# Refining a nanobody against a Thermobacillus NIPSNAP protein

The target is a NIPSNAP domain-containing protein from Thermobacillus, possibly just one domain of it: MFICFAEYRIAEENRERYLELMARLRPSYPMVYLYEGTDQPGLFVEVWEAGTREEAERLRAMRLAPDSPWNPVNRLASGTVRMWMFHSV

The starting binder is a nanobody: EVQLQASGGGLVQAGGSLRLSCAASGSIRYINTMAWYRQSPGKERELVAKSGKLYTDYADSVKGRFTISNDAAKNTVDLQMNSLKPEDTAVYYCNADVKLRGAPIGTLDDVWGQGTQVTVSS

Here is the predicted structure of the unmutated complex.
Amino acid sequence: MFICFAEYRIAEENRERYLELMARLRPSYPMVYLYEGTDQPGLFVEVWEAGTREEAERLRAMRLAPDSPWNPVNRLASGTVRMWMFHSV
Amino acid sequence: EVQLQASGGGLVQAGGSLRLSCAASGSIRYINTMAWYRQSPGKERELVAKSGKLYTDYADSVKGRFTISNDAAKNTVDLQMNSLKPEDTAVYYCNADVKLRGAPIGTLDDVWGQGTQVTVSS
């Protein structure tokens, strides 16, 4: 089992726009889990599930691609969105 | 519990067509992949076609003749088999990699359906 992980901040003035965007995107990407820091408002975490390393690599590449449907999320985030891959132990 | 129900097998003459269907039922949050495998007597089971979110994969021997398609709303995957050859004779198995409702993050279940016989006569 594999996951892709991304962590970024969304400024308060962008919060409602961000959540509306995620509500539109997530139905097409059911493998994505979204979290906000319990003690860190505005810090968001995406966790993407994958069955294989190759699937994880495809999801990460798509999420970060210049033509990604997720690019509007990147424009709302503070700084550059990066994504790391992890596997279960 | 998730179950896969395969249907659409049978006997057909060479050059003919068949459509296999597989329906997933149970407490499913989402289906990660659905696939068709086949096994001929005396041979190992082989991948025929697989459908994931960002990819579709076919065995070289079926490219251009077979088309996999899915319907996420119905949790079904179909295999349209055209220009069938006697070499396509096999038991065909549906397979899915599924997320059960309530399963922990990073847990997917590999599920297999019962085989359905496809026989292509000369």
């Amino acid at each position: 089992m594999f996951i892709c992980f991304a962590e970024y901040r969304i400024a308060e003035e962008n919060r409602e726009r961000y959540l509306e965007l995620m509500a539109r995107l997530r139905p097409s990407y059911p493998m994505v889990y979204l979290y906000e820091g319990t003690d860190q408002p505005g810090l968001f975490v995406e966790v993407w599930e994958a069955g294989t390393r190759e699937e994880a690599e495809r999801l990460r590449a798509m999420r970060l691609a210049p033509d990604s449907p997720w690019n509007p999320v990147n424009r709302l985030a503070s700084g550059t969105v990066r994504m790391w891959m992890f596997h279960s132990v | 519990e998730v179950q896969l129900q395969a249907s659409g097998g049978g006997l057909v003459q060479a050059g003919g067509s068949l459509r296999l269907s597989c329906a997933a039922s149970g407490s499913i949050r989402y289906i990660n992949t659905m696939a068709w495998y086949r096994q001929s007597p005396g041979k190992e089971r082989e991948l025929v076609a697989k459908s994931g979110k960002l990819y579709t994969d076919y065995a070289d021997s079926v490219k251009g003749r077979f088309t996999i398609s899915n319907d996420a709303a119905k949790n079904t995957v179909d295999l349209q088999m055209n220009s069938l050859k006697p070499e396509d004779t096999a038991v065909y198995y549906c397979n899915a990699d599924v997320k059960l409702r309530g399963a922990p993050i990073g847990t997917l279940d590999d599920v297999w359906g019962q085989g359905t016989q496809v026989t292509v006569s000369s």

The target's site spans helices (S28, E54, E55, R58, L59, M62), strands (I3, Y33, Y35, E49, A50) and loops (M1, Y29, P30, M31, G51). Numbering is sequential along each chain rather than by an antibody scheme, and every substitution is in the binder. All structures here are computed models, and the outcomes drawn from them are predictions, not measurements.

## 1. Y30F and T107L

What do Y30F in CDR1 and T107L in CDR3 do together?

Prediction: The pair greatly underperforms the start in silico. F30 still rests against target P30 and M31 but lacks tyrosine's hydroxyl, which hydrogen-bonds to target E49. Position 107 stays peripheral, and binder I105 loses contact with E49. The missing bond is a plausible cause, though neither substitution is tested alone.

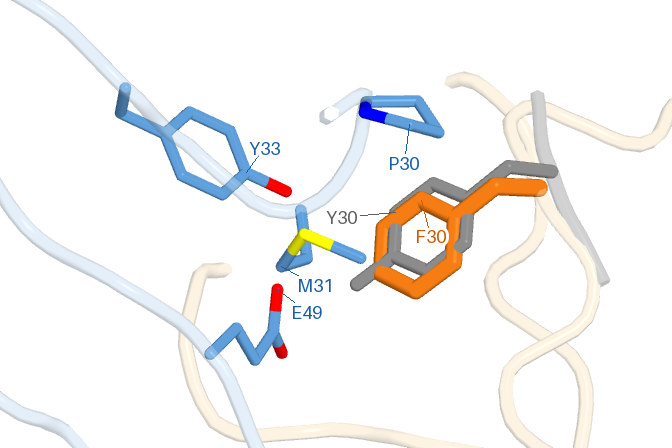
Y30F near target P30, M31, Y33 and E49, with the old side chain gray, the new one orange and target residues blue. These views use one predicted model apiece and draw its polar contacts as dashes; the text counts only contacts that most of the models share.

## 2. T33V

How does T33V in CDR1 fare?

Prediction: It is expected to reduce affinity. Threonine and the similarly shaped valine both merely graze target E55, so the contacts do not explain the loss.

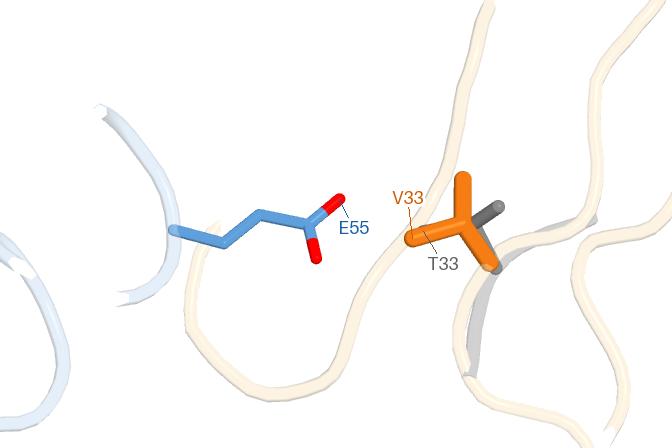
T33V beside target E55.

## 3. L108F

What follows from L108F in CDR3?

Prediction: This is a better predicted binder and becomes the best design so far. Leucine touches target M1, whereas phenylalanine lies against target E49, A50 and G51, a surface that may suit a flat ring. Binder R29 gains a salt bridge to E49, although binder I105 loses contact with that glutamate.

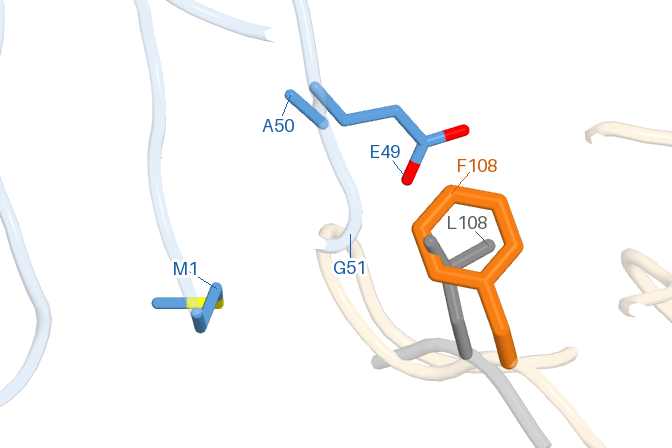
L108F with target M1, E49, A50 and G51.

## 4. F108M

Can methionine take that ring's place?

Prediction: F108M underperforms in silico, so F108 stays. The flexible chain touches target M1 and E49 but leaves A50 and G51, and binder R29 loses its salt bridge. Binder I105 gains contact with target Y35, apparently too little to compensate.

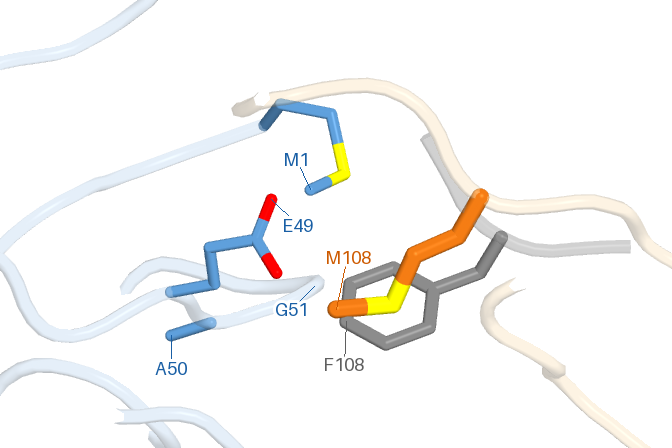
F108M with target M1, E49, A50 and G51.

## 5. Y55E

What does Y55E in CDR2 change?

Prediction: Expected affinity is about the same, and tyrosine is kept. Binder Y55 hydrogen-bonds to target E55 and leans on target R58. Glutamate gives up the hydrogen bond but adds a salt bridge to R58, perhaps an even trade.

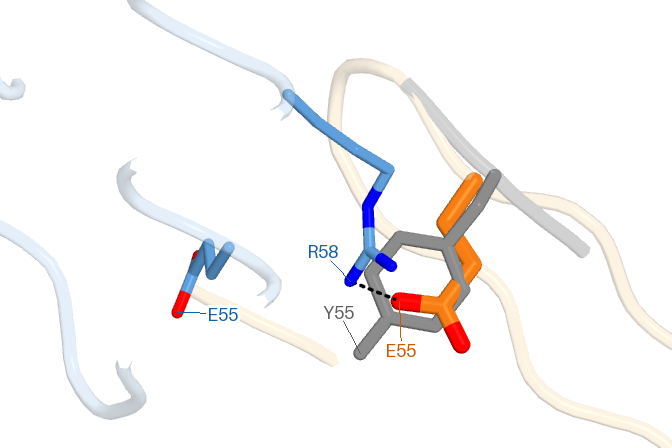
Y55E with target E55 and R58.

## 6. Y30D

How does the binder respond to Y30D?

Prediction: It becomes a far poorer predicted binder, with no reliable modeled placement. Aspartate would remove the ring covering target P30 and M31 and bring negative charge toward target E49, either of which could hurt.

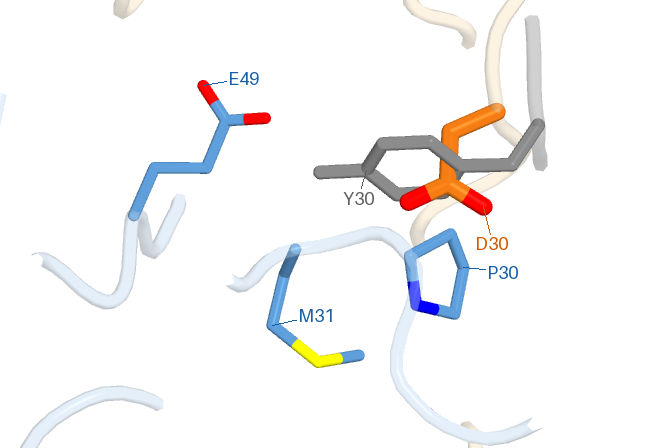
Y30D laid onto the earlier design's pose, with target P30, M31 and E49.

## 7. K53I and T107K

What comes of pairing K53I in CDR2 with T107K in CDR3?

Prediction: The pair outperforms the best design so far in silico, and both substitutions carry forward. Binder K53 hydrogen-bonds to the target's S28 backbone and touches Y29 and M31, while isoleucine keeps only M31. K107 just brushes target M1 and E49. A nonpolar neighbor may suit M31, and added positive charge may suit E49, but the credit cannot be divided.

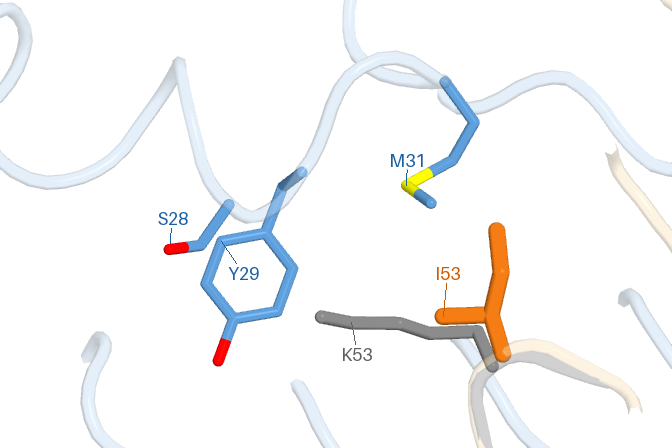
K53I with target S28, Y29 and M31.

## 8. L54I

Does moving a side-chain branch, with L54I in CDR2, matter?

Prediction: The substitution is expected to enhance affinity and joins the best design so far. Isoleucine keeps leucine's contacts with target L59 and M62 and adds Y29 and R58. Binder I53 now reaches target P30, and binder D57 forms a salt bridge with R58, suggesting that the whole loop settles more snugly.

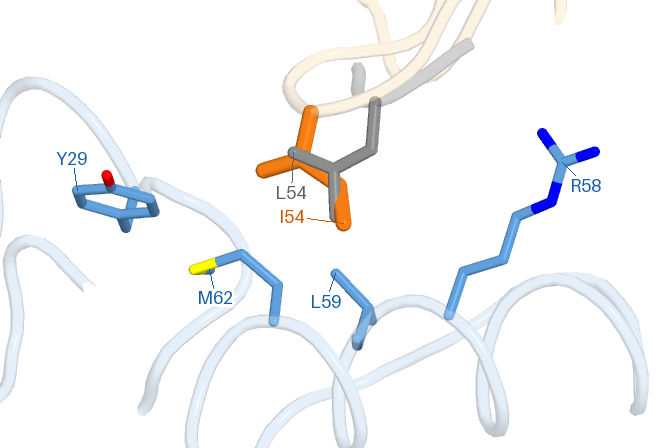
L54I with target Y29, R58, L59 and M62.

## 9. R29K and Y30W

How do R29K and Y30W work together in CDR1?

Prediction: They are expected to reduce affinity sharply. Binder R29 hydrogen-bonds to target Y33 and the P30 backbone and pairs with E49, while lysine holds no lasting contact. W30 touches target P30, M31 and E49 without tyrosine's hydrogen bond, and binder K99 stops packing against E49. Either substitution could be responsible.

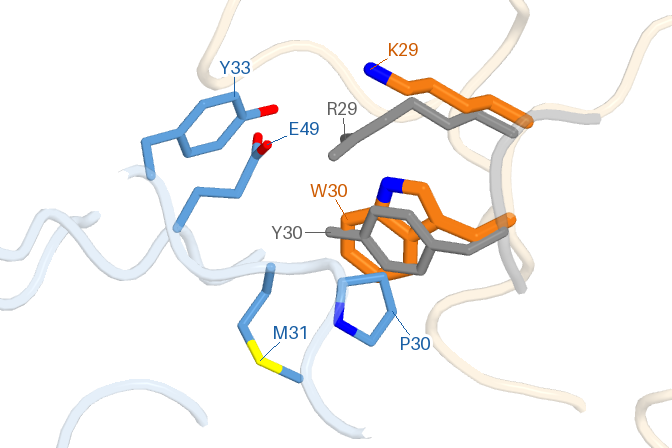
Y30W and R29K with target P30, M31, Y33 and E49.

## 10. Y55V

What is the effect of Y55V?

Prediction: The design is a poorer predicted binder. Valine still touches target R58 but loses both the packing and the hydrogen bond with target E55. Unlike glutamate in design 5, it offers no replacement polar interaction, which may explain the difference.

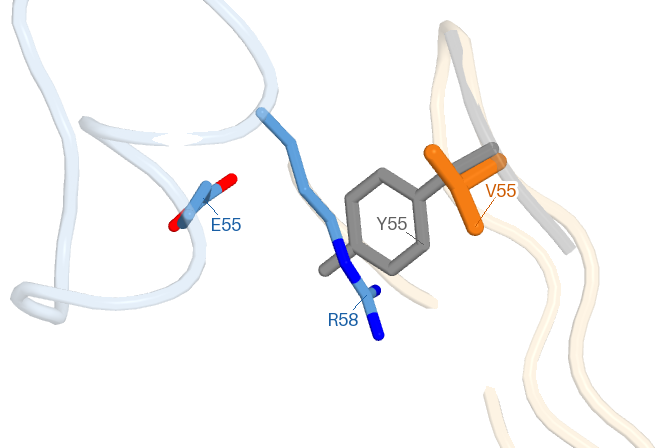
Y55V with target E55 and R58.

## 11. Y30P and I105V

What happens when Y30P accompanies I105V in CDR3?

Prediction: The design underperforms badly in silico, and its position on the target is uncertain. Proline removes the ring and hydroxyl that engage target P30, M31 and E49, and it constrains the backbone. Valine shortens a side chain that rests on target Y33. Design 6 casts suspicion on Y30P, but the effects are not separated.

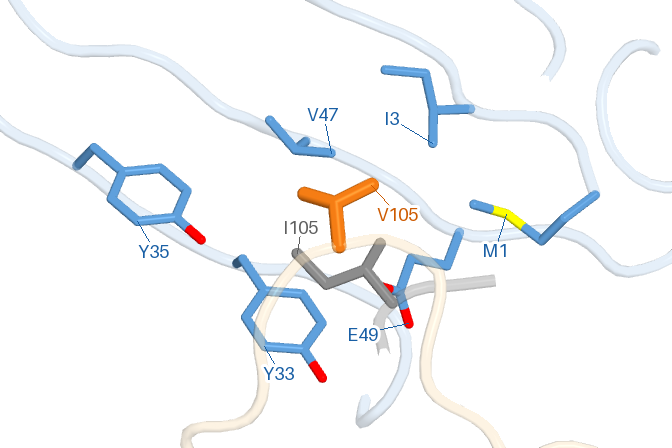
I105V with target M1, I3, Y33, Y35, V47 and E49.

## 12. G106Y

What does adding a side chain with G106Y do to CDR3?

Prediction: A large drop in affinity is expected. Tyrosine keeps glycine's backbone hydrogen bond to target E49 and adds contacts with target M1, I3 and S88. Binder I105 and F108 gain contacts with target V47 and M1, respectively, but binder K99 no longer packs against E49. The extra bulk may distort the loop.

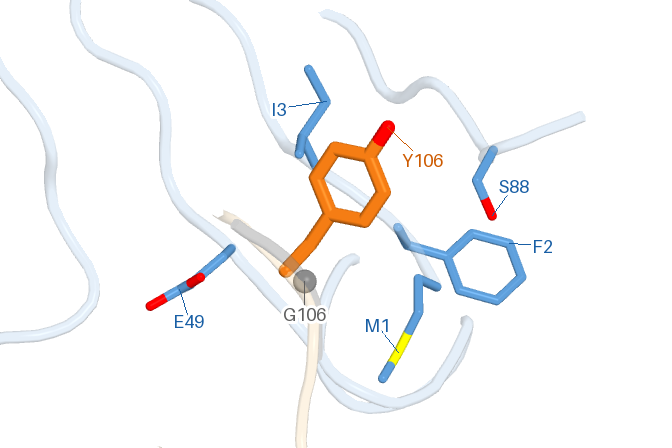
G106Y with target M1, F2, I3, E49 and S88.

## 13. G106R

How does the flexible, charged side chain of G106R compare?

Prediction: This too is a much poorer predicted binder than the best design so far. Arginine touches target M1 and I3 and preserves the backbone bond, but forms no salt bridge with target E49. Binder I105 and F108 add contacts, while K99 again loses its packing on E49.

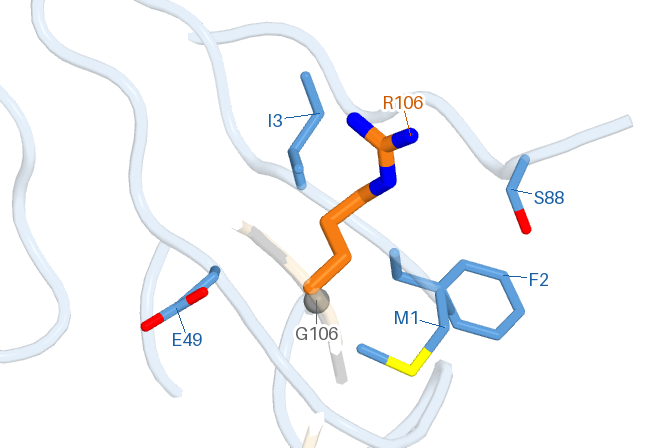
G106R with target M1, F2, I3, E49 and S88.

## 14. I53D

What results from I53D in CDR2?

Prediction: Expected affinity falls steeply, and the model finds no dependable binding arrangement. Isoleucine covers target P30 and M31, nonpolar residues that would probably do little to offset the cost of stripping water from aspartate.

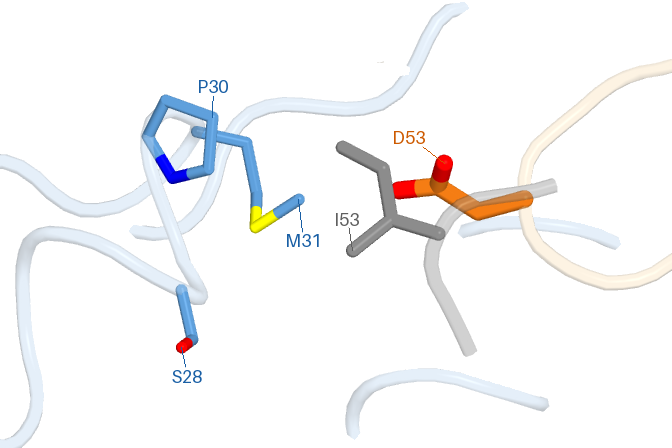
I53D with target S28, P30 and M31.

## 15. K107R

Does K107R shift the balance?

Prediction: It performs about equally in silico, so lysine remains. Lysine skims target E49, and arginine skims both E49 and M1. Exchanging positive side chains at the interface's edge seems to matter little.

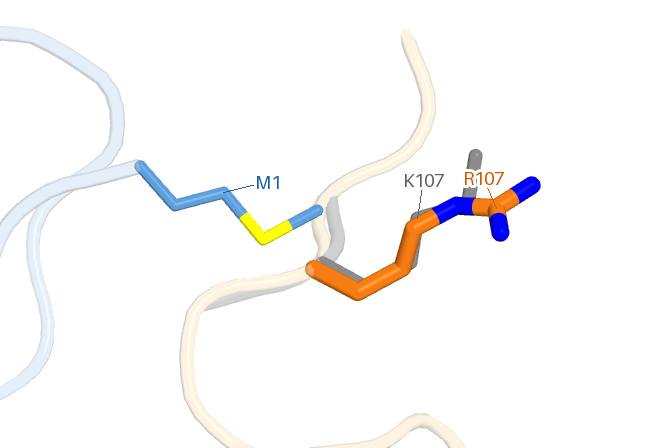
K107R beside target M1.

## 16. G106K

How does lysine fare in G106K?

Prediction: The design underperforms by a wide margin in silico. Lysine touches target M1 and S88 and retains the backbone bond to E49. Binder I105 gains target V47 and E49, but K99 loses the same packing as before. Since all three replacements do poorly, the loop may need glycine's small size or backbone freedom.

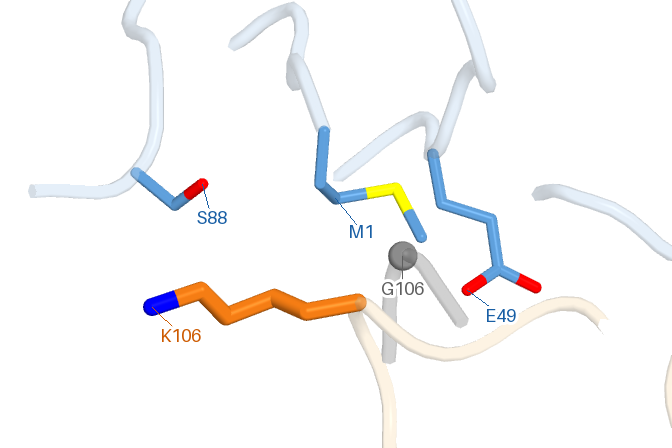
G106K with target M1, E49 and S88.

## 17. N32D

What does N32D in CDR1 bring?

Prediction: It makes a poorer predicted binder. Asparagine's amide hydrogen-bonds to target E55. Aspartate has nearly the same shape but puts a negative charge beside that glutamate, probably turning attraction into repulsion.

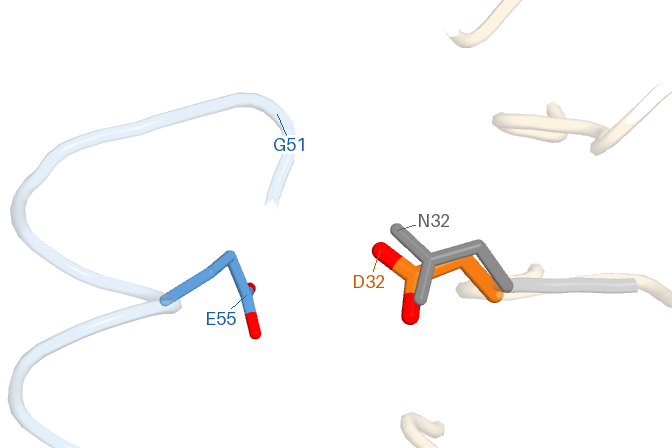
N32D with target G51 and E55.

## What this target wants

The best design overall is design 8, which carries K53I, L54I, T107K and L108F. It is a far better predicted binder than the start, with a confidently modeled interface.

Its sequence is: EVQLQASGGGLVQAGGSLRLSCAASGSIRYINTMAWYRQSPGKERELVAKSGIIYTDYADSVKGRFTISNDAAKNTVDLQMNSLKPEDTAVYYCNADVKLRGAPIGKFDDVWGQGTQVTVSS

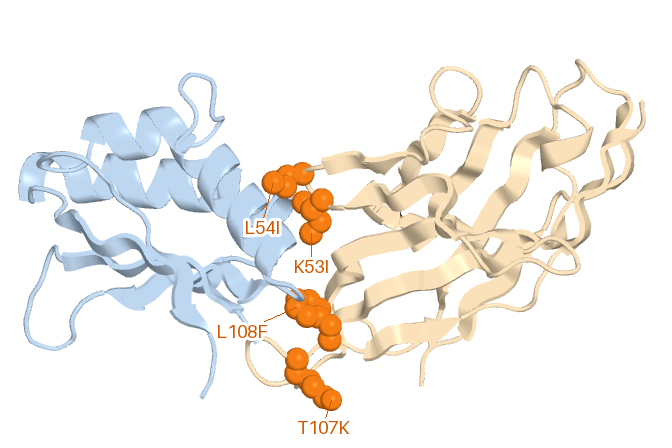
The final complex, with the target pale blue, the binder pale orange and side chains that differ from the start as orange spheres.

The predictions favor surrounding target E49 with complementary partners: salt bridges from binder R29 and K99, and hydrogen bonds from the Y30 hydroxyl and G106 backbone. Target E55 takes hydrogen bonds from binder N32 and Y55, though glutamate at binder position 55 does about as well, pairing with target R58.

For packing, the models favor binder Y30 and I53 over target P30 and M31, binder I54 against target Y29, R58, L59 and M62, and binder F108 across target E49 to G51. Binder I105 rests on target Y33, and position 107 accepts lysine or arginine.

On the binder, the predictions argue against aspartate at 30, 32 or 53, valine at 33 or 55, methionine at 108, and bulky replacements for G106, even when they add contacts.